# Tuning an antibody against a bacterial prophage protein

The target, a bacterial prophage protein or one domain of it: MPLTNECLKKTLELADLMLQVADAGDAARQDVGCGVLYGVLRDSAYRIKKLAEAEREAHINKGGWENFG

The starting antibody Fv: VH: QVQLVQSGGGVVQPRRSLRLSCAASGFTFSDYWMHWVRQAPGKGLEWVAVIGKYGILIYYADSVKGRFTVSRDNSKNTLYLQMNSLRAEDTSVYYCARQTTYTTSSGGREYAIETWGQGTLVTVSS VL: QPVLTQPPSASGSPGQRVTISCSGSSSNNGPYLLNWYQQLPGTAPKLLIYSFTNRASGVPDRFSGSKSGTSASLAISGLQSEDEAVYYCAAFVVGGTLSAVFGGGTKLTVL

Heavy-chain residues are marked H: and light-chain residues L:, numbered sequentially along each chain. Residues without a prefix belong to the target.

The site is mostly helical. Initially, CDR-H2 sits against Lys9 through Leu17, CDR-H3 meets Gln20 and Asp23, and the light chain reaches from Leu17 to Ala28. All structures and binding effects here are computed, not measured.

## 1. L:Gly95Ser

Q: Does binding get worse or better with L:Gly95Ser?

A: Better, most likely. This CDR-L3 glycine only grazes Val21, and serine makes no lasting contact, so the interface offers no clear explanation. Serine may steady the loop. The mutation carries forward.

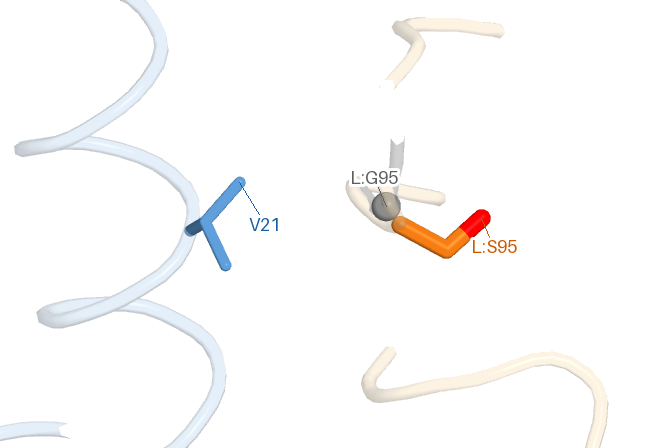
L:Gly95Ser near Val21, with the old side chain gray, the new one orange and target residues blue. Only one of the repeated predictions is pictured each time, with dashes for its possible hydrogen bonds; the text goes by what most predictions agree on, which may be fewer bonds.

## 2. H:Tyr54Phe and H:Leu57Val

Q: Do H:Tyr54Phe and H:Leu57Val improve affinity over the best design so far?

A: No, predicted affinity drops. Both CDR-H2 residues keep their backbone hydrogen bonds to Glu13. However, phenylalanine trades Leu12 and Trp65 for packing on Glu13 and Phe68, and the shorter valine loses Leu14 and Leu17. Reduced hydrophobic coverage could be the cost, from either mutation.

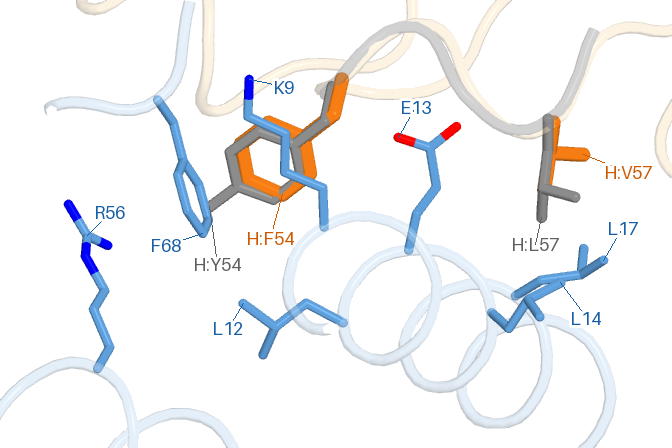
H:Tyr54Phe and H:Leu57Val with Lys9, Leu12, Glu13, Leu14, Leu17 and Phe68.

## 3. H:Tyr111Gln

Q: Does H:Tyr111Gln represent an improvement?

A: No, predicted binding is about the same, and tyrosine stays. Glutamine gives up packing on Asp23 but still hydrogen-bonds to it and rests against Gln20. This CDR-H3 position apparently manages without a ring.

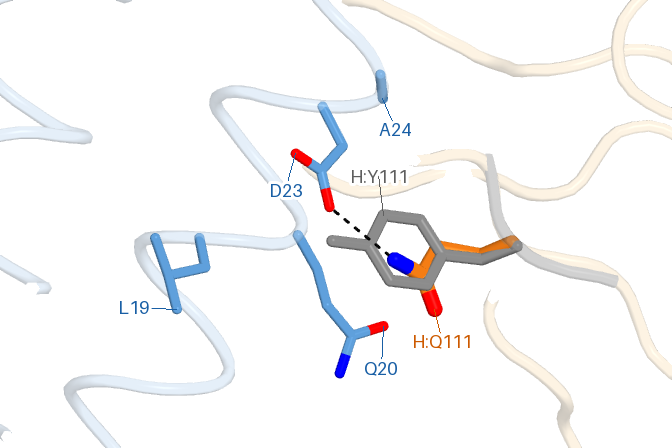
H:Tyr111Gln beside Gln20 and Asp23.

## 4. H:Gly52Asn

Q: Would you expect H:Gly52Asn to destabilise the complex?

A: Yes, it is predicted to be far less stable. The CDR-H2 glycine lies just within reach of Glu13, and the mutant cannot be placed reliably. Asparagine may crowd the loop where its backbone grips Glu13.

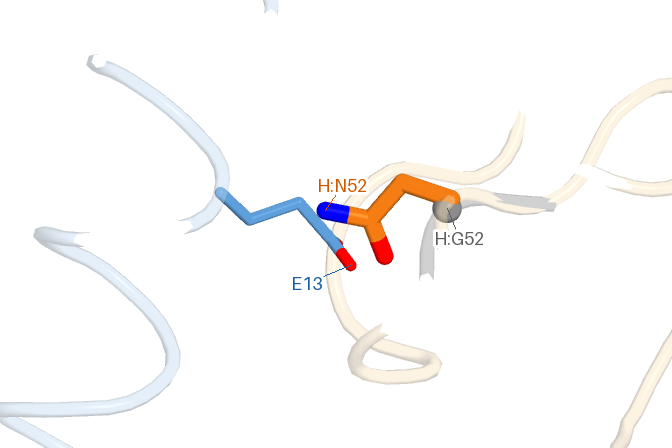
H:Gly52Asn near Glu13, with the mutant overlaid on the earlier design's pose.

## 5. L:Phe92Tyr

Q: Would you expect L:Phe92Tyr to help the binder engage the target?

A: No, modelled engagement seems unaffected. Phenylalanine in CDR-L3 only brushes Gln20, while tyrosine hydrogen-bonds to it. The new bond may merely replace one with water. Phenylalanine stays.

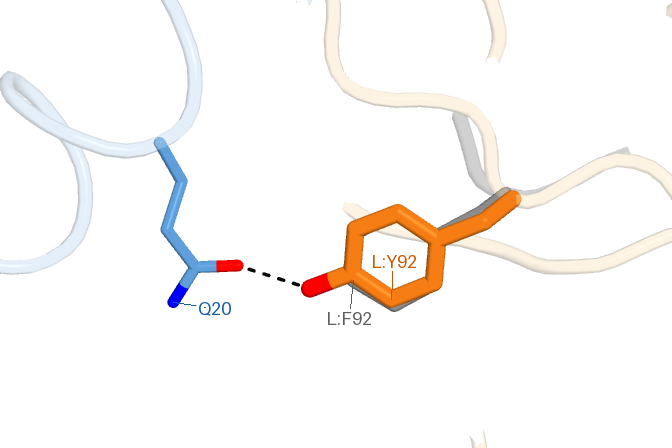
L:Phe92Tyr beside Gln20.

## 6. H:Tyr54Arg and L:Tyr32His

Q: Is binding worse or better with H:Tyr54Arg and L:Tyr32His?

A: Much worse, most likely, and no dependable pose emerges. H:Tyr54 packs on Lys9, Leu12 and Trp65, whereas L:Tyr32 in CDR-L1 scarcely meets Ala28. Putting a positive charge near Lys9 and Arg56 is the likelier problem, though neither mutation is tested alone.

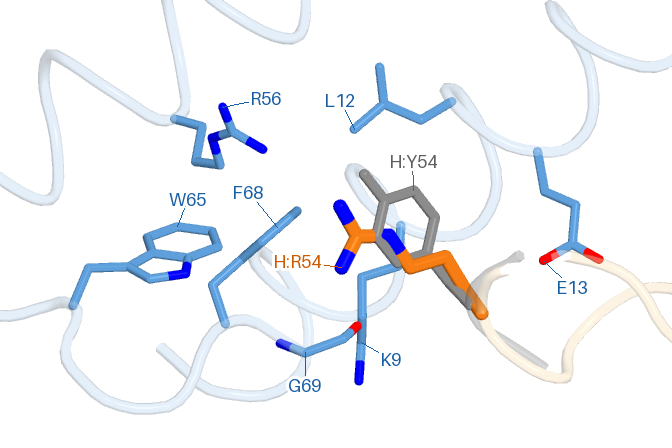
H:Tyr54Arg among Lys9, Leu12, Glu13, Arg56, Trp65 and Phe68.

## 7. L:Phe92Leu

Q: Can you tell me whether L:Phe92Leu improves affinity?

A: Predicted affinity holds steady, so phenylalanine stays again. Leucine loses the faint Gln20 contact. With three side chains faring alike, this position seems to contribute little.

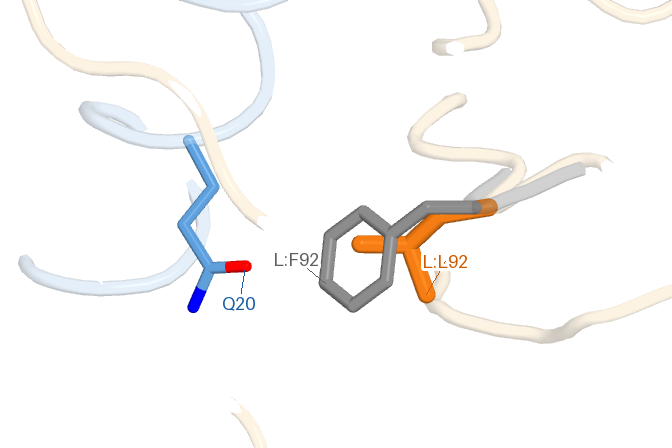
L:Phe92Leu near Gln20.

## 8. H:Gly52Ala and H:Glu110His

Q: Are H:Gly52Ala and H:Glu110His an improvement?

A: Yes, a predicted improvement, and both carry forward. Two marginal contacts become packing: alanine on Glu13, and the CDR-H3 histidine on Ala27. A methyl group seems to fit where asparagine does not, and removing glutamate may ease repulsion near Asp23. The credit cannot be divided.

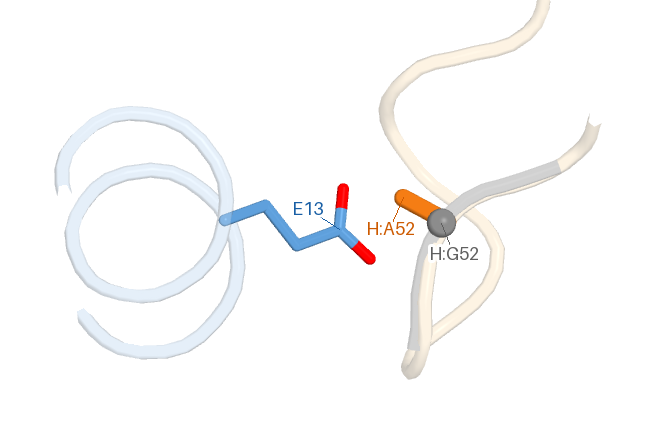
H:Gly52Ala beside Glu13.

## 9. L:Leu98Phe

Q: Would L:Leu98Phe destabilise the complex?

A: Yes, severely, according to the prediction. The CDR-L3 leucine packs on Leu17, but phenylalanine loses that contact and only skims Gln20. H:His110 also leaves Ala27. A rigid ring probably fits this spot poorly, despite being hydrophobic.

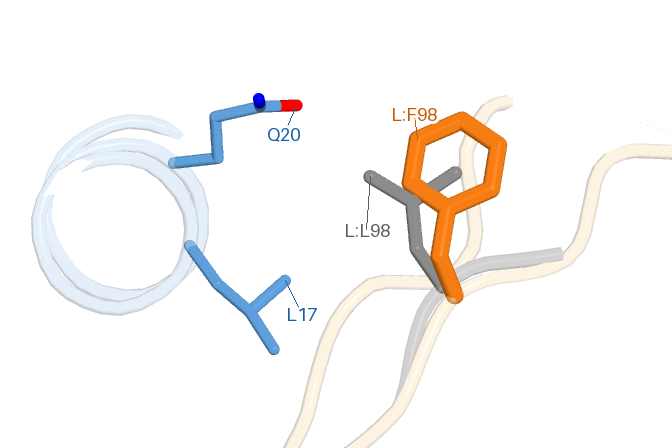
L:Leu98Phe with Leu17 and Gln20.

## 10. H:Tyr59Met and L:Gly96Ser

Q: Should H:Tyr59Met and L:Gly96Ser help engagement?

A: No, they are expected to hinder it. Both original residues, in CDR-H2 and CDR-L3, lie at the fringe of Leu17. Serine remains there, methionine has no stable contact, and H:Ile56 stops packing on Glu13. These small shifts leave the decline largely unexplained.

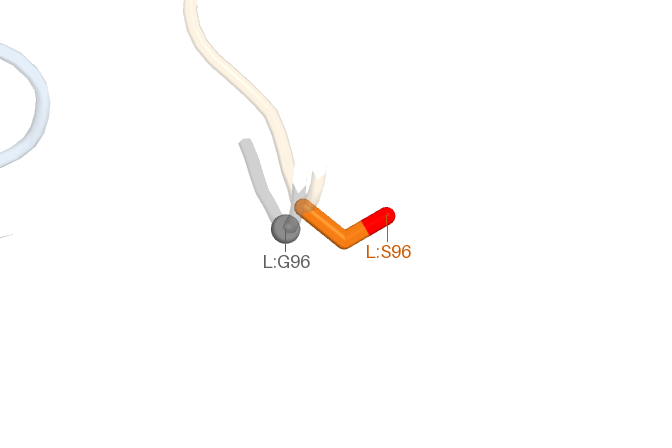
L:Gly96Ser, with no target residue close enough to draw.

## 11. H:Ala52His and H:Lys53Asn

Q: Do H:Ala52His and H:Lys53Asn make binding worse or better?

A: Far worse, most likely, with no trustworthy pose. Alanine packs on Glu13 and lysine forms a salt bridge with Asp16. Histidine may overfill the former position, and neutral asparagine cannot replace the charge pair. Either could suffice.

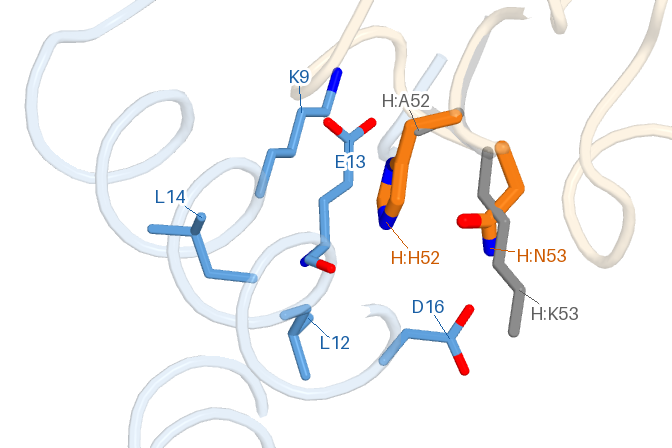
H:Ala52His and H:Lys53Asn near Glu13 and Asp16, overlaid on the earlier design's pose.

## 12. H:Tyr111Met and L:Tyr32Val

Q: Do H:Tyr111Met and L:Tyr32Val raise affinity?

A: No, computed affinity falls. Valine exchanges a slight Ala28 contact for packing on Ala24. Methionine keeps Gln20 but loses Asp23, including the hydrogen bond that glutamine preserves. That bond may matter, although the valine could also be responsible.

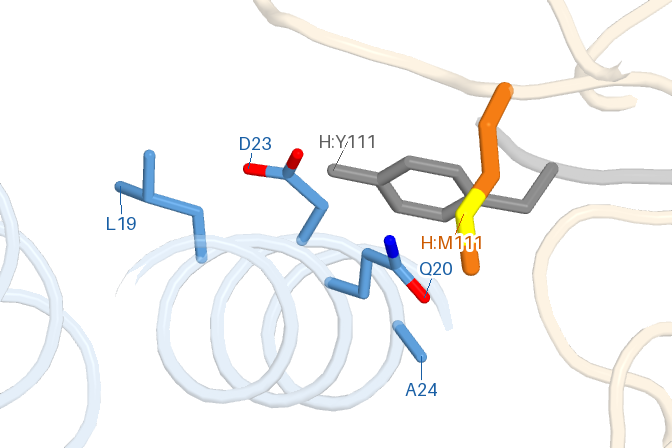
H:Tyr111Met beside Gln20 and Asp23.

## 13. H:Ile56Val

Q: Does H:Ile56Val improve on the best design so far?

A: No, modelled binding is neither better nor worse. The shorter CDR-H2 side chain loses Lys9 but keeps Lys10 and Glu13, including the backbone hydrogen bond. The extra carbon seems dispensable, though isoleucine stays.

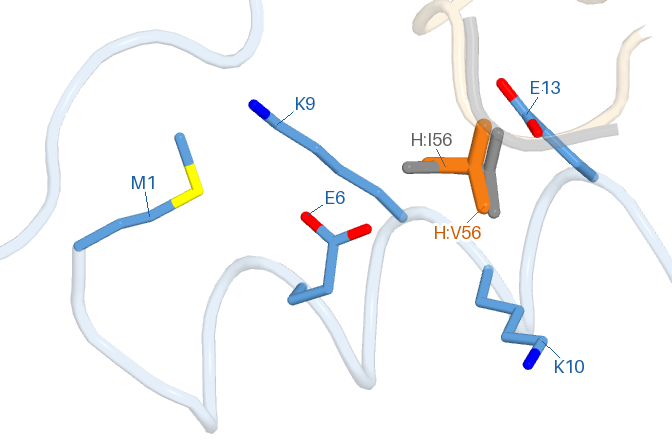
H:Ile56Val with Lys9, Lys10 and Glu13.

## 14. L:Leu33Arg and L:Phe52Tyr

Q: Would you expect L:Leu33Arg and L:Phe52Tyr to destabilise the complex?

A: Yes, predicted stability falls sharply. The CDR-L1 leucine covers Ala24, Ala27 and Ala28, and the CDR-L2 phenylalanine rests on Ala28. Arginine just grazes Ala27, tyrosine loses contact, and L:Lys67 loses its hydrogen bond to the Ala28 backbone. This alanine patch probably offers little to charged or polar groups.

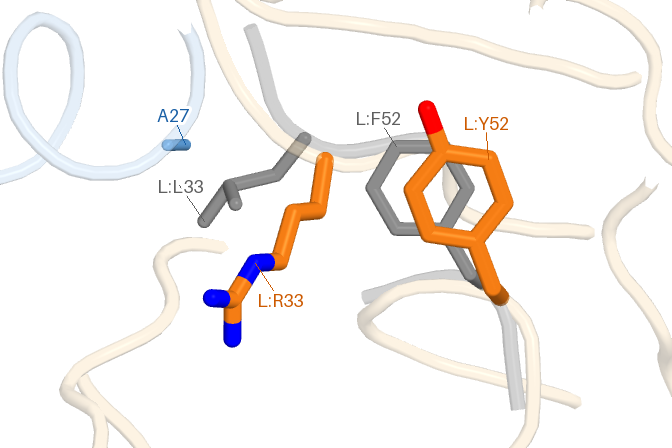
L:Leu33Arg and L:Phe52Tyr near Ala27, with the old binder overlaid on the new pose.

## 15. H:Lys53Tyr and L:Val94Met

Q: Would H:Lys53Tyr and L:Val94Met help the binder engage?

A: No, they are predicted to hinder it greatly. Tyrosine packs on Glu13 and Asp16 but reduces the Asp16 salt bridge to a hydrogen bond. In CDR-L3, methionine keeps valine's Gln20 and Val21 contacts but loses Ala24. H:Gln99 also loses its Gln20 hydrogen bond. Lost charge, poorer fit or both may be responsible.

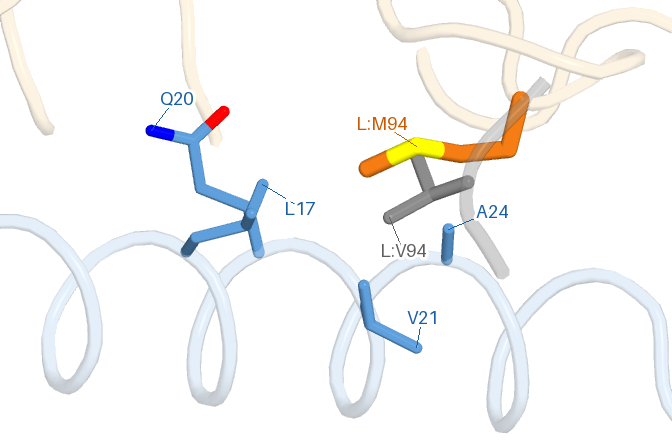
L:Val94Met with Gln20, Val21 and Ala24.

## 16. L:Phe52Ile and L:Val94Gly

Q: Does binding get worse or better with L:Phe52Ile and L:Val94Gly?

A: Much worse, most likely. Isoleucine loses the ring's Ala28 contact, while glycine gives up Gln20 and Val21 and hardly reaches Ala24. The H:Gln99 bond to Gln20 disappears again. Together the mutations appear to strip away too much packing.

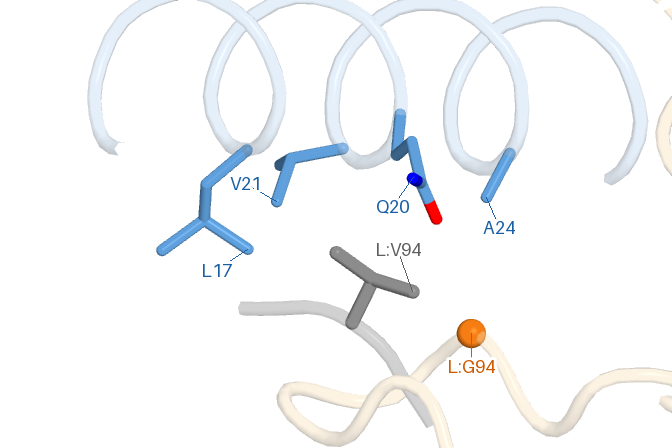
L:Val94Gly with Gln20, Val21 and Ala24.

## What this target wants

The best design overall is mutant 8, carrying L:Gly95Ser, H:Gly52Ala and H:Glu110His: VH: QVQLVQSGGGVVQPRRSLRLSCAASGFTFSDYWMHWVRQAPGKGLEWVAVIAKYGILIYYADSVKGRFTVSRDNSKNTLYLQMNSLRAEDTSVYYCARQTTYTTSSGGRHYAIETWGQGTLVTVSS VL: QPVLTQPPSASGSPGQRVTISCSGSSSNNGPYLLNWYQQLPGTAPKLLIYSFTNRASGVPDRFSGSKSGTSASLAISGLQSEDEAVYYCAAFVVSGTLSAVFGGGTKLTVL

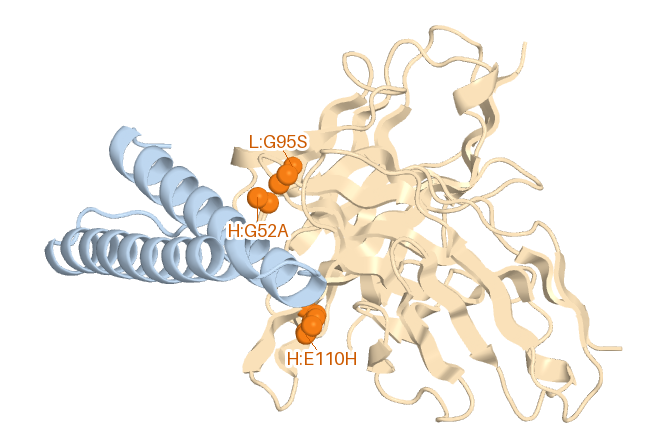
The final complex, with the target pale blue, the binder pale orange and the mutated side chains as orange spheres.

Its predicted binding is far better than the starting design's, with moderate confidence in the modelled interface.

In CDR-H2, the predictions favor a tiny residue at H:52 and backbone hydrogen bonds to Glu13, supported by H:Tyr54 and H:Leu57. Asp16 pairs with positively charged H:Lys53 and hydrogen-bonds to H:Trp33. In CDR-H3, they favor a hydrogen-bond donor at H:111, joining H:Arg109 at Asp23, with H:Gln99 at Gln20 and H:His110 on Ala27.

On the light chain, they favor well-fitted hydrophobic side chains: L:Leu98 on Leu17, L:Val94 on Val21 and Ala24, and L:Leu33 and L:Phe52 on the alanine patch. Serine is preferred to glycine at L:95, while L:92 and H:56 tolerate conservative changes.

The clearest things to avoid are asparagine at H:52 and phenylalanine at L:98. Paired mutations also caution against removing the charge at H:53, placing arginine at H:54 or L:33, and resizing L:Val94.